Interviewer: The target is the RCS-specific HTH-type transcriptional activator RclR, from Hafnia alvei.

Its sequence is: MAKSVSWLRDNFLAPLEIEQLANLAHMSVSTFHRHFRKVTSFSPLQFQKRLRLYEAQRLMLVEELDGTIAAFQVGYESASQFNREYKREFGNPPQRDVDRMRVASV

The starting binder is: RPVFTLKEDGDTLELFNEADPFKSSPWFFFKFNGDPLFVHGKREGDSISLSIFPSVPGVSEKSALRAAELTKKVFSEVFGVDDVSAKVYIR

Co-folded model of the target and the binder:
């Protein structure tokens, strides 16, 4: 399982290949889905989507990249799809979320 | 099963990456008190800059800062990075 989580972490921009991940974990596809969710709290698809959204958020906040450019860099095919999924995950559209964000040094 | 667990003052931080965290990706997946936590570590020579993004909506500033403190401790004390800085992004 650790290898499959690391593969998704390393390859979240690539197409999701469930059978490949299950083979890496030496499991059937159904068993892999169940164990992946138990370990990570997400399905493999949800985990990939969250990583893409967090990378886009990082690009906007840390690298000051335009939100549309950030969306395409993390694999969204349209700005509207990105905005909808971003809002679903973070509660606000990308521009509003970035404008309201505070940063604290730890 | 996590690769590593840090417990301090009733808080738990669990790491789910492989044992070599710097090998291929700057992203780290943790759980803080059971809640998913995504952390980006930008390596700059012998130092690392952490960007910490609380995953759960409505996370308090106190909880977010505590998660960031423990994450920084893992990189300094467990991964042995001498120069660790961390920024947590709070809504």

Designer: Every structure here is predicted, and every binding outcome is inferred from those models, not measured.

Interviewer: With the starting binder as the template, how does F to V at position 38 fare?

Designer: It comes out behind in the prediction. On binder strand 4, F38 nestles among target residues F42, F47, L51 and Y54. Valine reaches only Y54, probably leaving this hydrophobic patch underfilled.

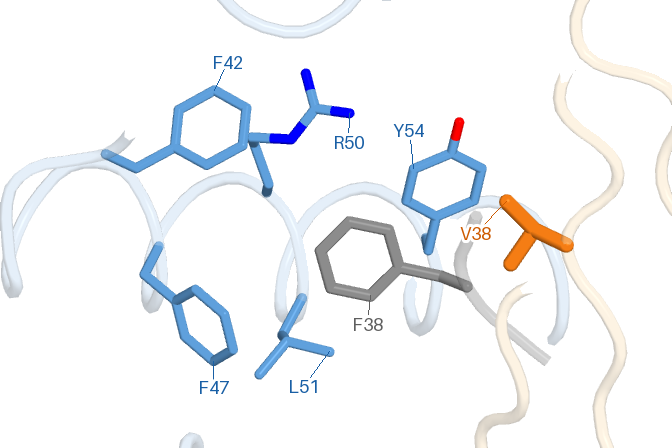
F to V at position 38, with the old side chain gray, the new one orange, and target F42, F47, R50, L51 and Y54 blue. Throughout, dashed lines are the polar contacts of just the one model drawn; some don't hold up in repeat predictions, and the text doesn't count them.

Interviewer: What about W to E at position 27?

Designer: That mutant falls behind. W27, on strand 3, touches the target's R9, F12, L51, Y54 and R58 and hydrogen-bonds to its E55. Glutamate forms a salt bridge with R9, but gives up that broad packing and sits near the negative E55. Both likely hurt.

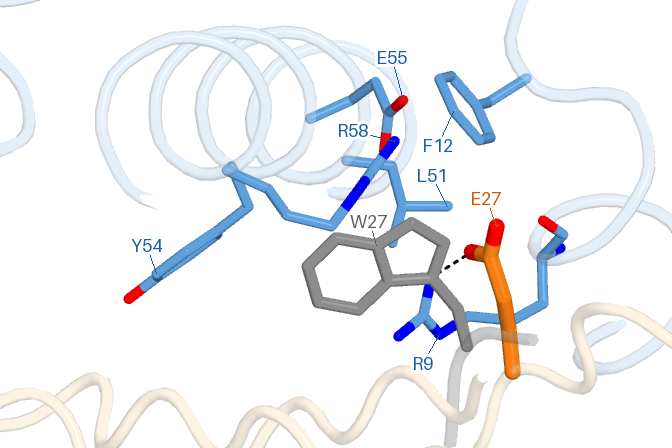
W to E at position 27, with target R9, F12, L51, Y54, E55 and R58.

Interviewer: And F to D at position 53?

Designer: The prediction puts it behind. F53, on strand 5, lies against target Y54, Q57 and R58. Aspartate gains a hydrogen bond to Q57 but loses R58, and seems a poor substitute for a broad nonpolar ring.

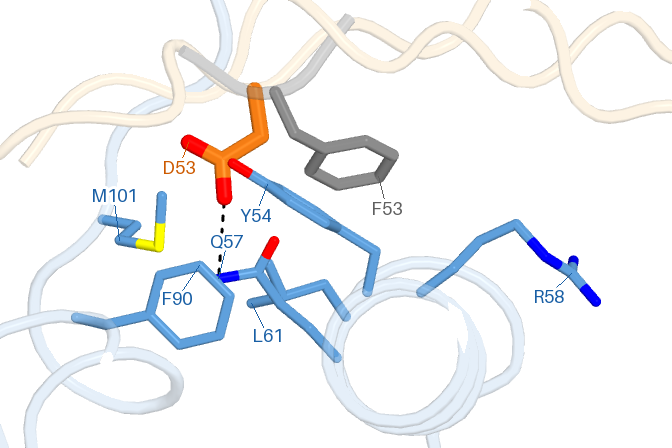
F to D at position 53, with target Y54, Q57, R58 and L61.

Interviewer: What does E to S at position 61 do?

Designer: It comes out level, so the template stays. On helix 1, a salt bridge to target R102 becomes a hydrogen bond, suggesting the charge is dispensable.

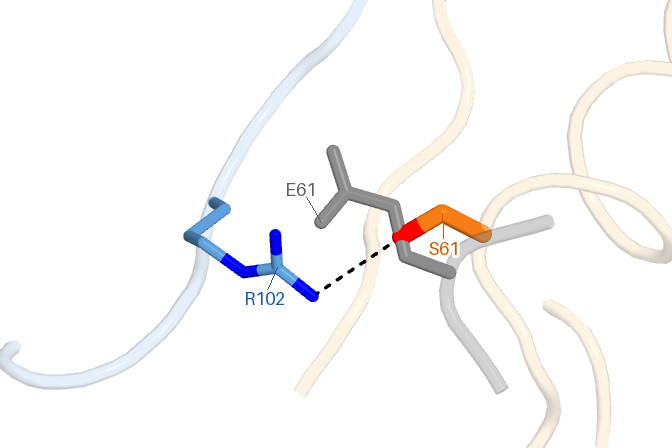
E to S at position 61, with target R102.

Interviewer: How about W to Y at position 27?

Designer: Tyrosine lands behind. It retains target R9, F12 and the hydrogen bond to E55, but loses L51, Y54, R58 and the backbone bond to R9. Tryptophan's larger ring system appears necessary to span this site.

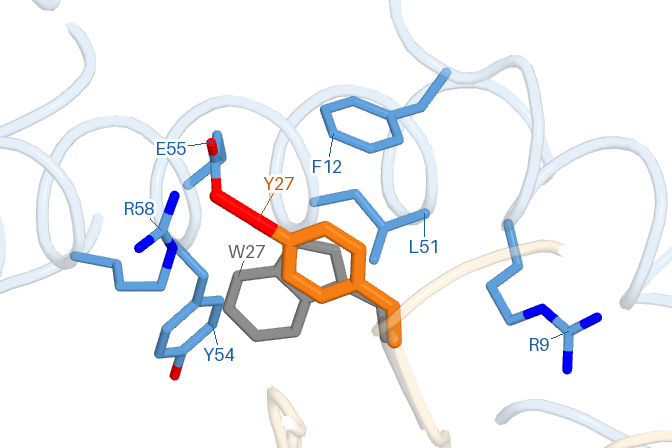
W to Y at position 27, with target R9, F12, L51, Y54, E55 and R58.

Interviewer: And F to M at position 38?

Designer: This one roughly ties, and F38 stays. Methionine lets go of target F42 and F47 but holds Y54 and, unlike valine, L51. Hydrophobic reach may matter more here than aromaticity.

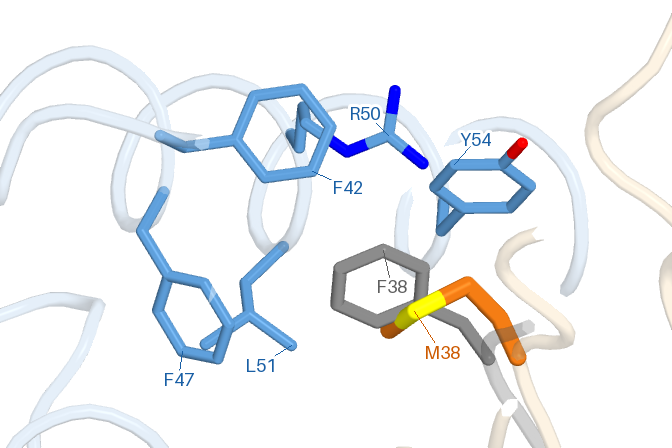
F to M at position 38, with target F42, F47, L51 and Y54.

Interviewer: What happens with I to V at position 90?

Designer: The prediction hardly moves, so I90 remains. Either residue pairs strand 6 with target R102 through a backbone hydrogen bond, which presumably explains the tolerance.

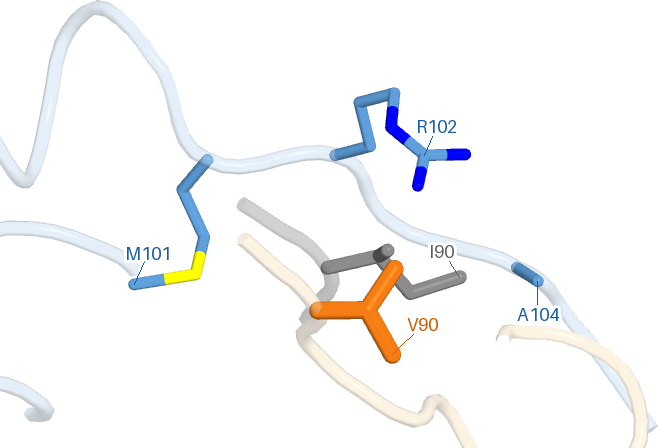
I to V at position 90, with target M101, R102 and A104.

Interviewer: How does F to R at position 53 compare?

Designer: It comes out behind. Arginine still meets target Y54, Q57 and R58, and adds a hydrogen bond to Q57. Elsewhere, binder V88 and Y89 lose their packing against target A104 and V62, respectively. Taken with aspartate, this suggests the position prefers a nonpolar ring to either charge.

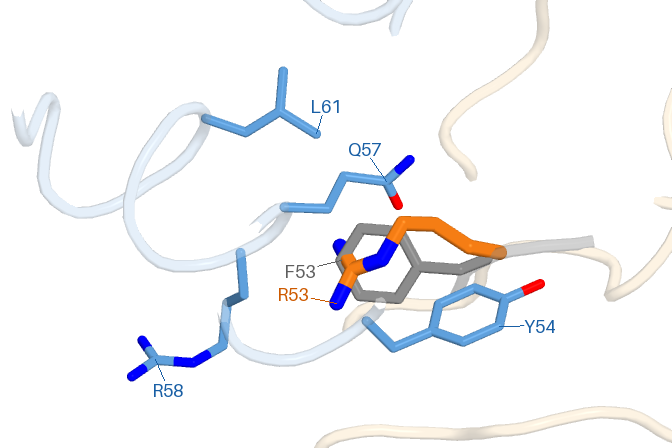
F to R at position 53, with target Y54, Q57, R58 and L61.

Interviewer: And E to R at position 18?

Designer: It is about even, and is not kept. The loop's E18 rests against target K3 and S6, with a backbone hydrogen bond to S6, while arginine only grazes S6. Binder N17 picks up S6, perhaps compensating.

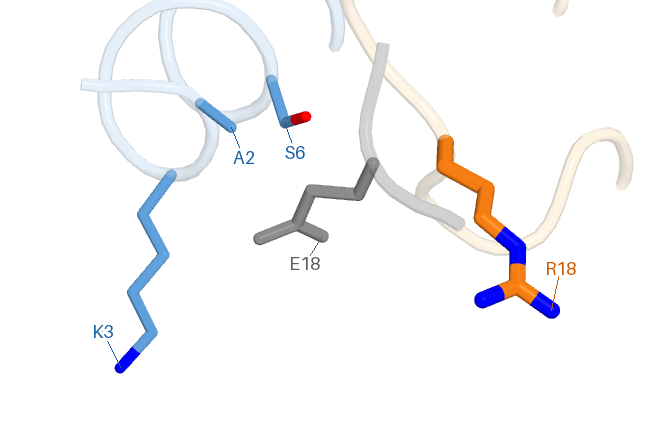
E to R at position 18, with target A2, K3 and S6.

Interviewer: What of Y to F at position 89?

Designer: The two come out level, leaving Y89 in place. From strand 6, either ring covers target L61, V62, M101 and V103, so the hydroxyl looks unnecessary.

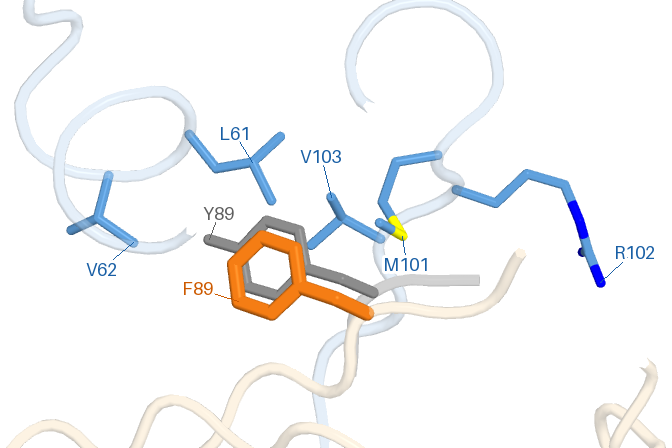
Y to F at position 89, with target L61, V62, M101 and V103.

Interviewer: How does S to G at position 55 do?

Designer: It comes out ahead in the prediction and becomes the template. The loop's serine hydrogen-bonds to target Y54. Glycine instead makes a backbone bond to target R50, while binder P54 takes up one to Y54. Glycine's flexibility may let the loop settle more comfortably against that helix.

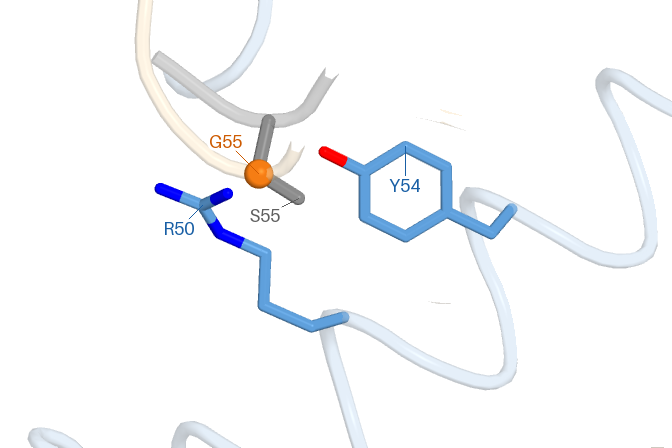
S to G at position 55, with target R50 and Y54.

Interviewer: And P to R at position 26?

Designer: That swap moves ahead and is carried forward. Proline, on strand 3, has no lasting target contact. Arginine forms a salt bridge with target D10 and lies along target R9 despite their like charges. Binder D20 also pairs with R9, while binder S25 loses its hold on R9 and D10. The new charge pairing plausibly outweighs those costs.

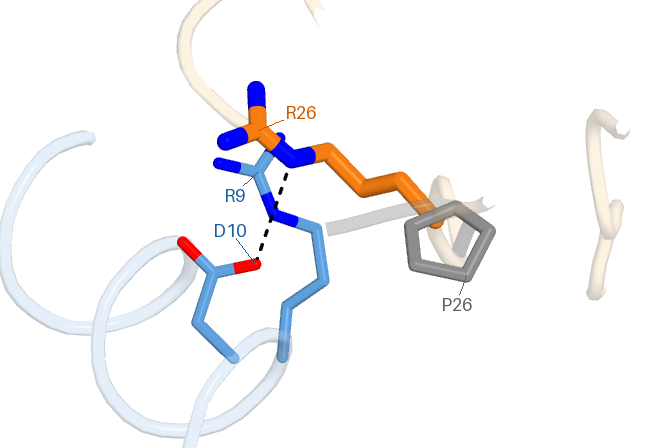
P to R at position 26, with target R9 and D10.

Interviewer: What about G to A at position 41?

Designer: There is little change, and glycine stays. Neither residue steadily touches the target from this spot on strand 4.

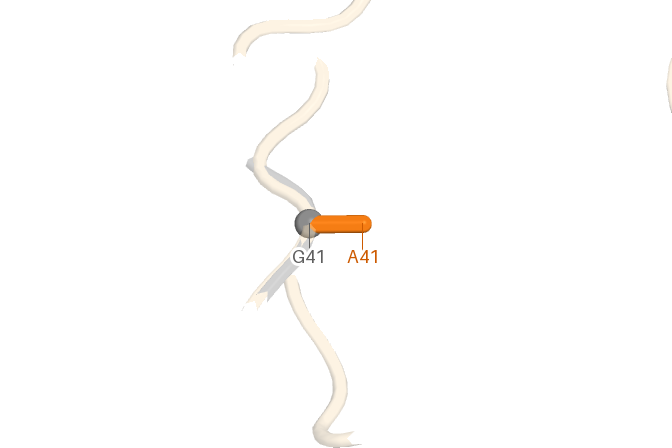
G to A at position 41, with no target residue near enough to show.

Interviewer: And K to T at position 31?

Designer: The mutant draws level, so the template keeps lysine. K31, on strand 3, touches target T40 and hydrogen-bonds to S41 and the V39 backbone beside it. Threonine merely brushes V39. The contacts don't explain why that loss is tolerated.

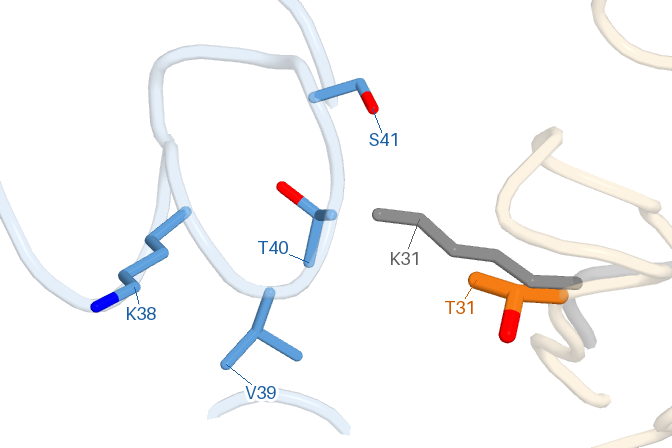
K to T at position 31, with target K38, V39, T40 and S41.

Interviewer: How does R to Y at position 26 turn out?

Designer: It drops behind, and R26 stays. Tyrosine still leans on target R9 but cannot form the salt bridge to D10, which supports a role for that charge pair. Binder E18 also loses packing against target A2, K3 and S6, which may contribute.

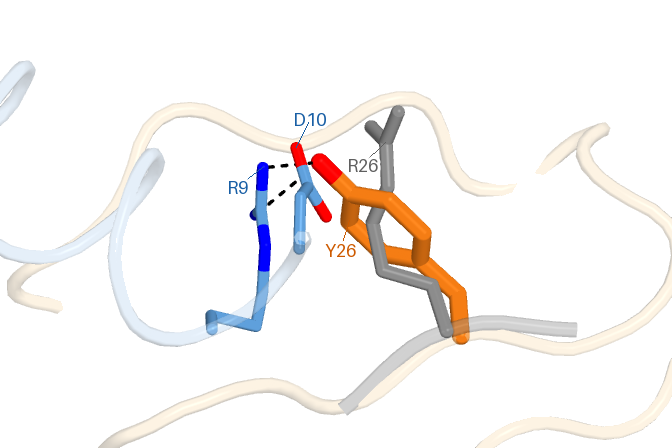
R to Y at position 26, with target R9 and D10.

Interviewer: What does N to T at position 17 give?

Designer: The prediction places it ahead, making it the template. This loop residue trades target S6 for V5 and keeps R9. Binder W27 gains packing against R9, while binder D20 loses its salt bridge there. Threonine's methyl group may suit the nonpolar V5.

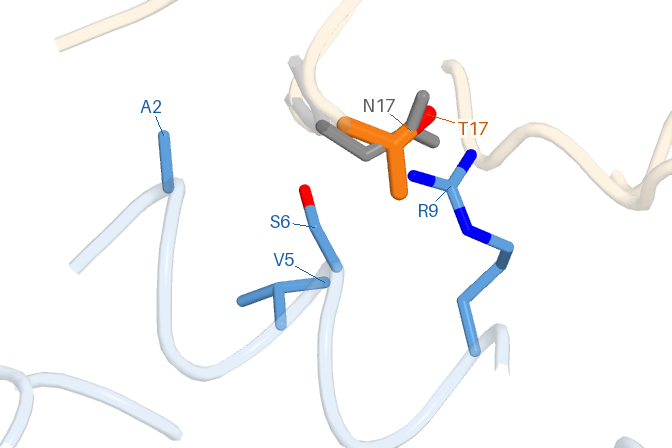
N to T at position 17, with target A2, V5, S6 and R9.

Interviewer: And D to E at position 20?

Designer: It comes out level and is not adopted. In this template the loop's D20 only skims target R9, and glutamate finds no steady partner, so little seems to be at stake.

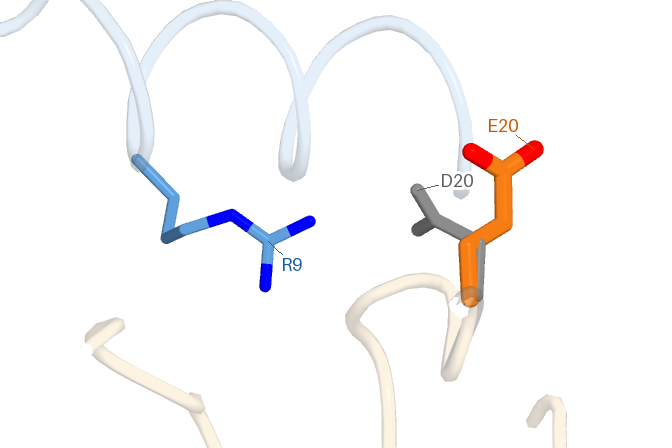
D to E at position 20, with target R9.

Interviewer: Which design is best overall?

Designer: The one combining S to G at position 55, P to R at position 26 and N to T at position 17. It comes out far ahead of the start in the prediction, with a confidently modelled interface.

Its sequence is: RPVFTLKEDGDTLELFTEADPFKSSRWFFFKFNGDPLFVHGKREGDSISLSIFPGVPGVSEKSALRAAELTKKVFSEVFGVDDVSAKVYIR

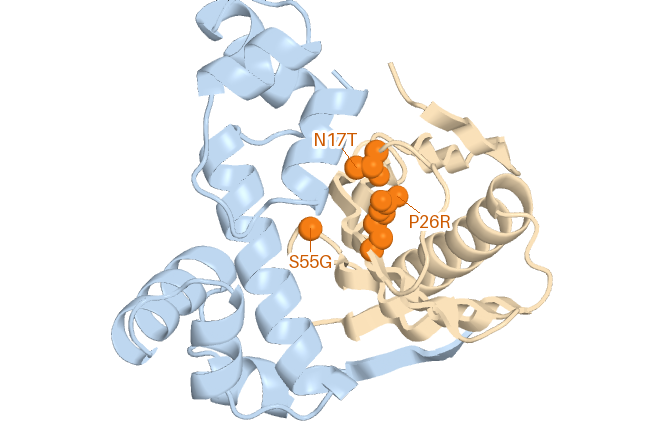
The whole final complex, with the target pale blue, the binder pale orange and the side chains that differ from the start as orange spheres.

Interviewer: So what does this target want from a binder?

Designer: The predictions favor large hydrophobic side chains around the target's L51 and Y54: tryptophan at binder position 27, phenylalanine or methionine at 38, and phenylalanine at 53. Around that core, they favor arginine at 26 facing target D10, threonine at 17 against target V5, and glycine at 55 for a backbone bond to target R50.

Binder A86, V88 and I90 pair through their backbones with the target's R102 to V106 strand, and conservative swaps at 89 and 90 are tolerated. Binder positions 18, 20, 31, 41 and 61 also accept the swaps tried. The changes to avoid, by these predictions, are a smaller or acidic residue at 27, a short side chain at 38, either charge at 53, and loss of the positive charge at 26.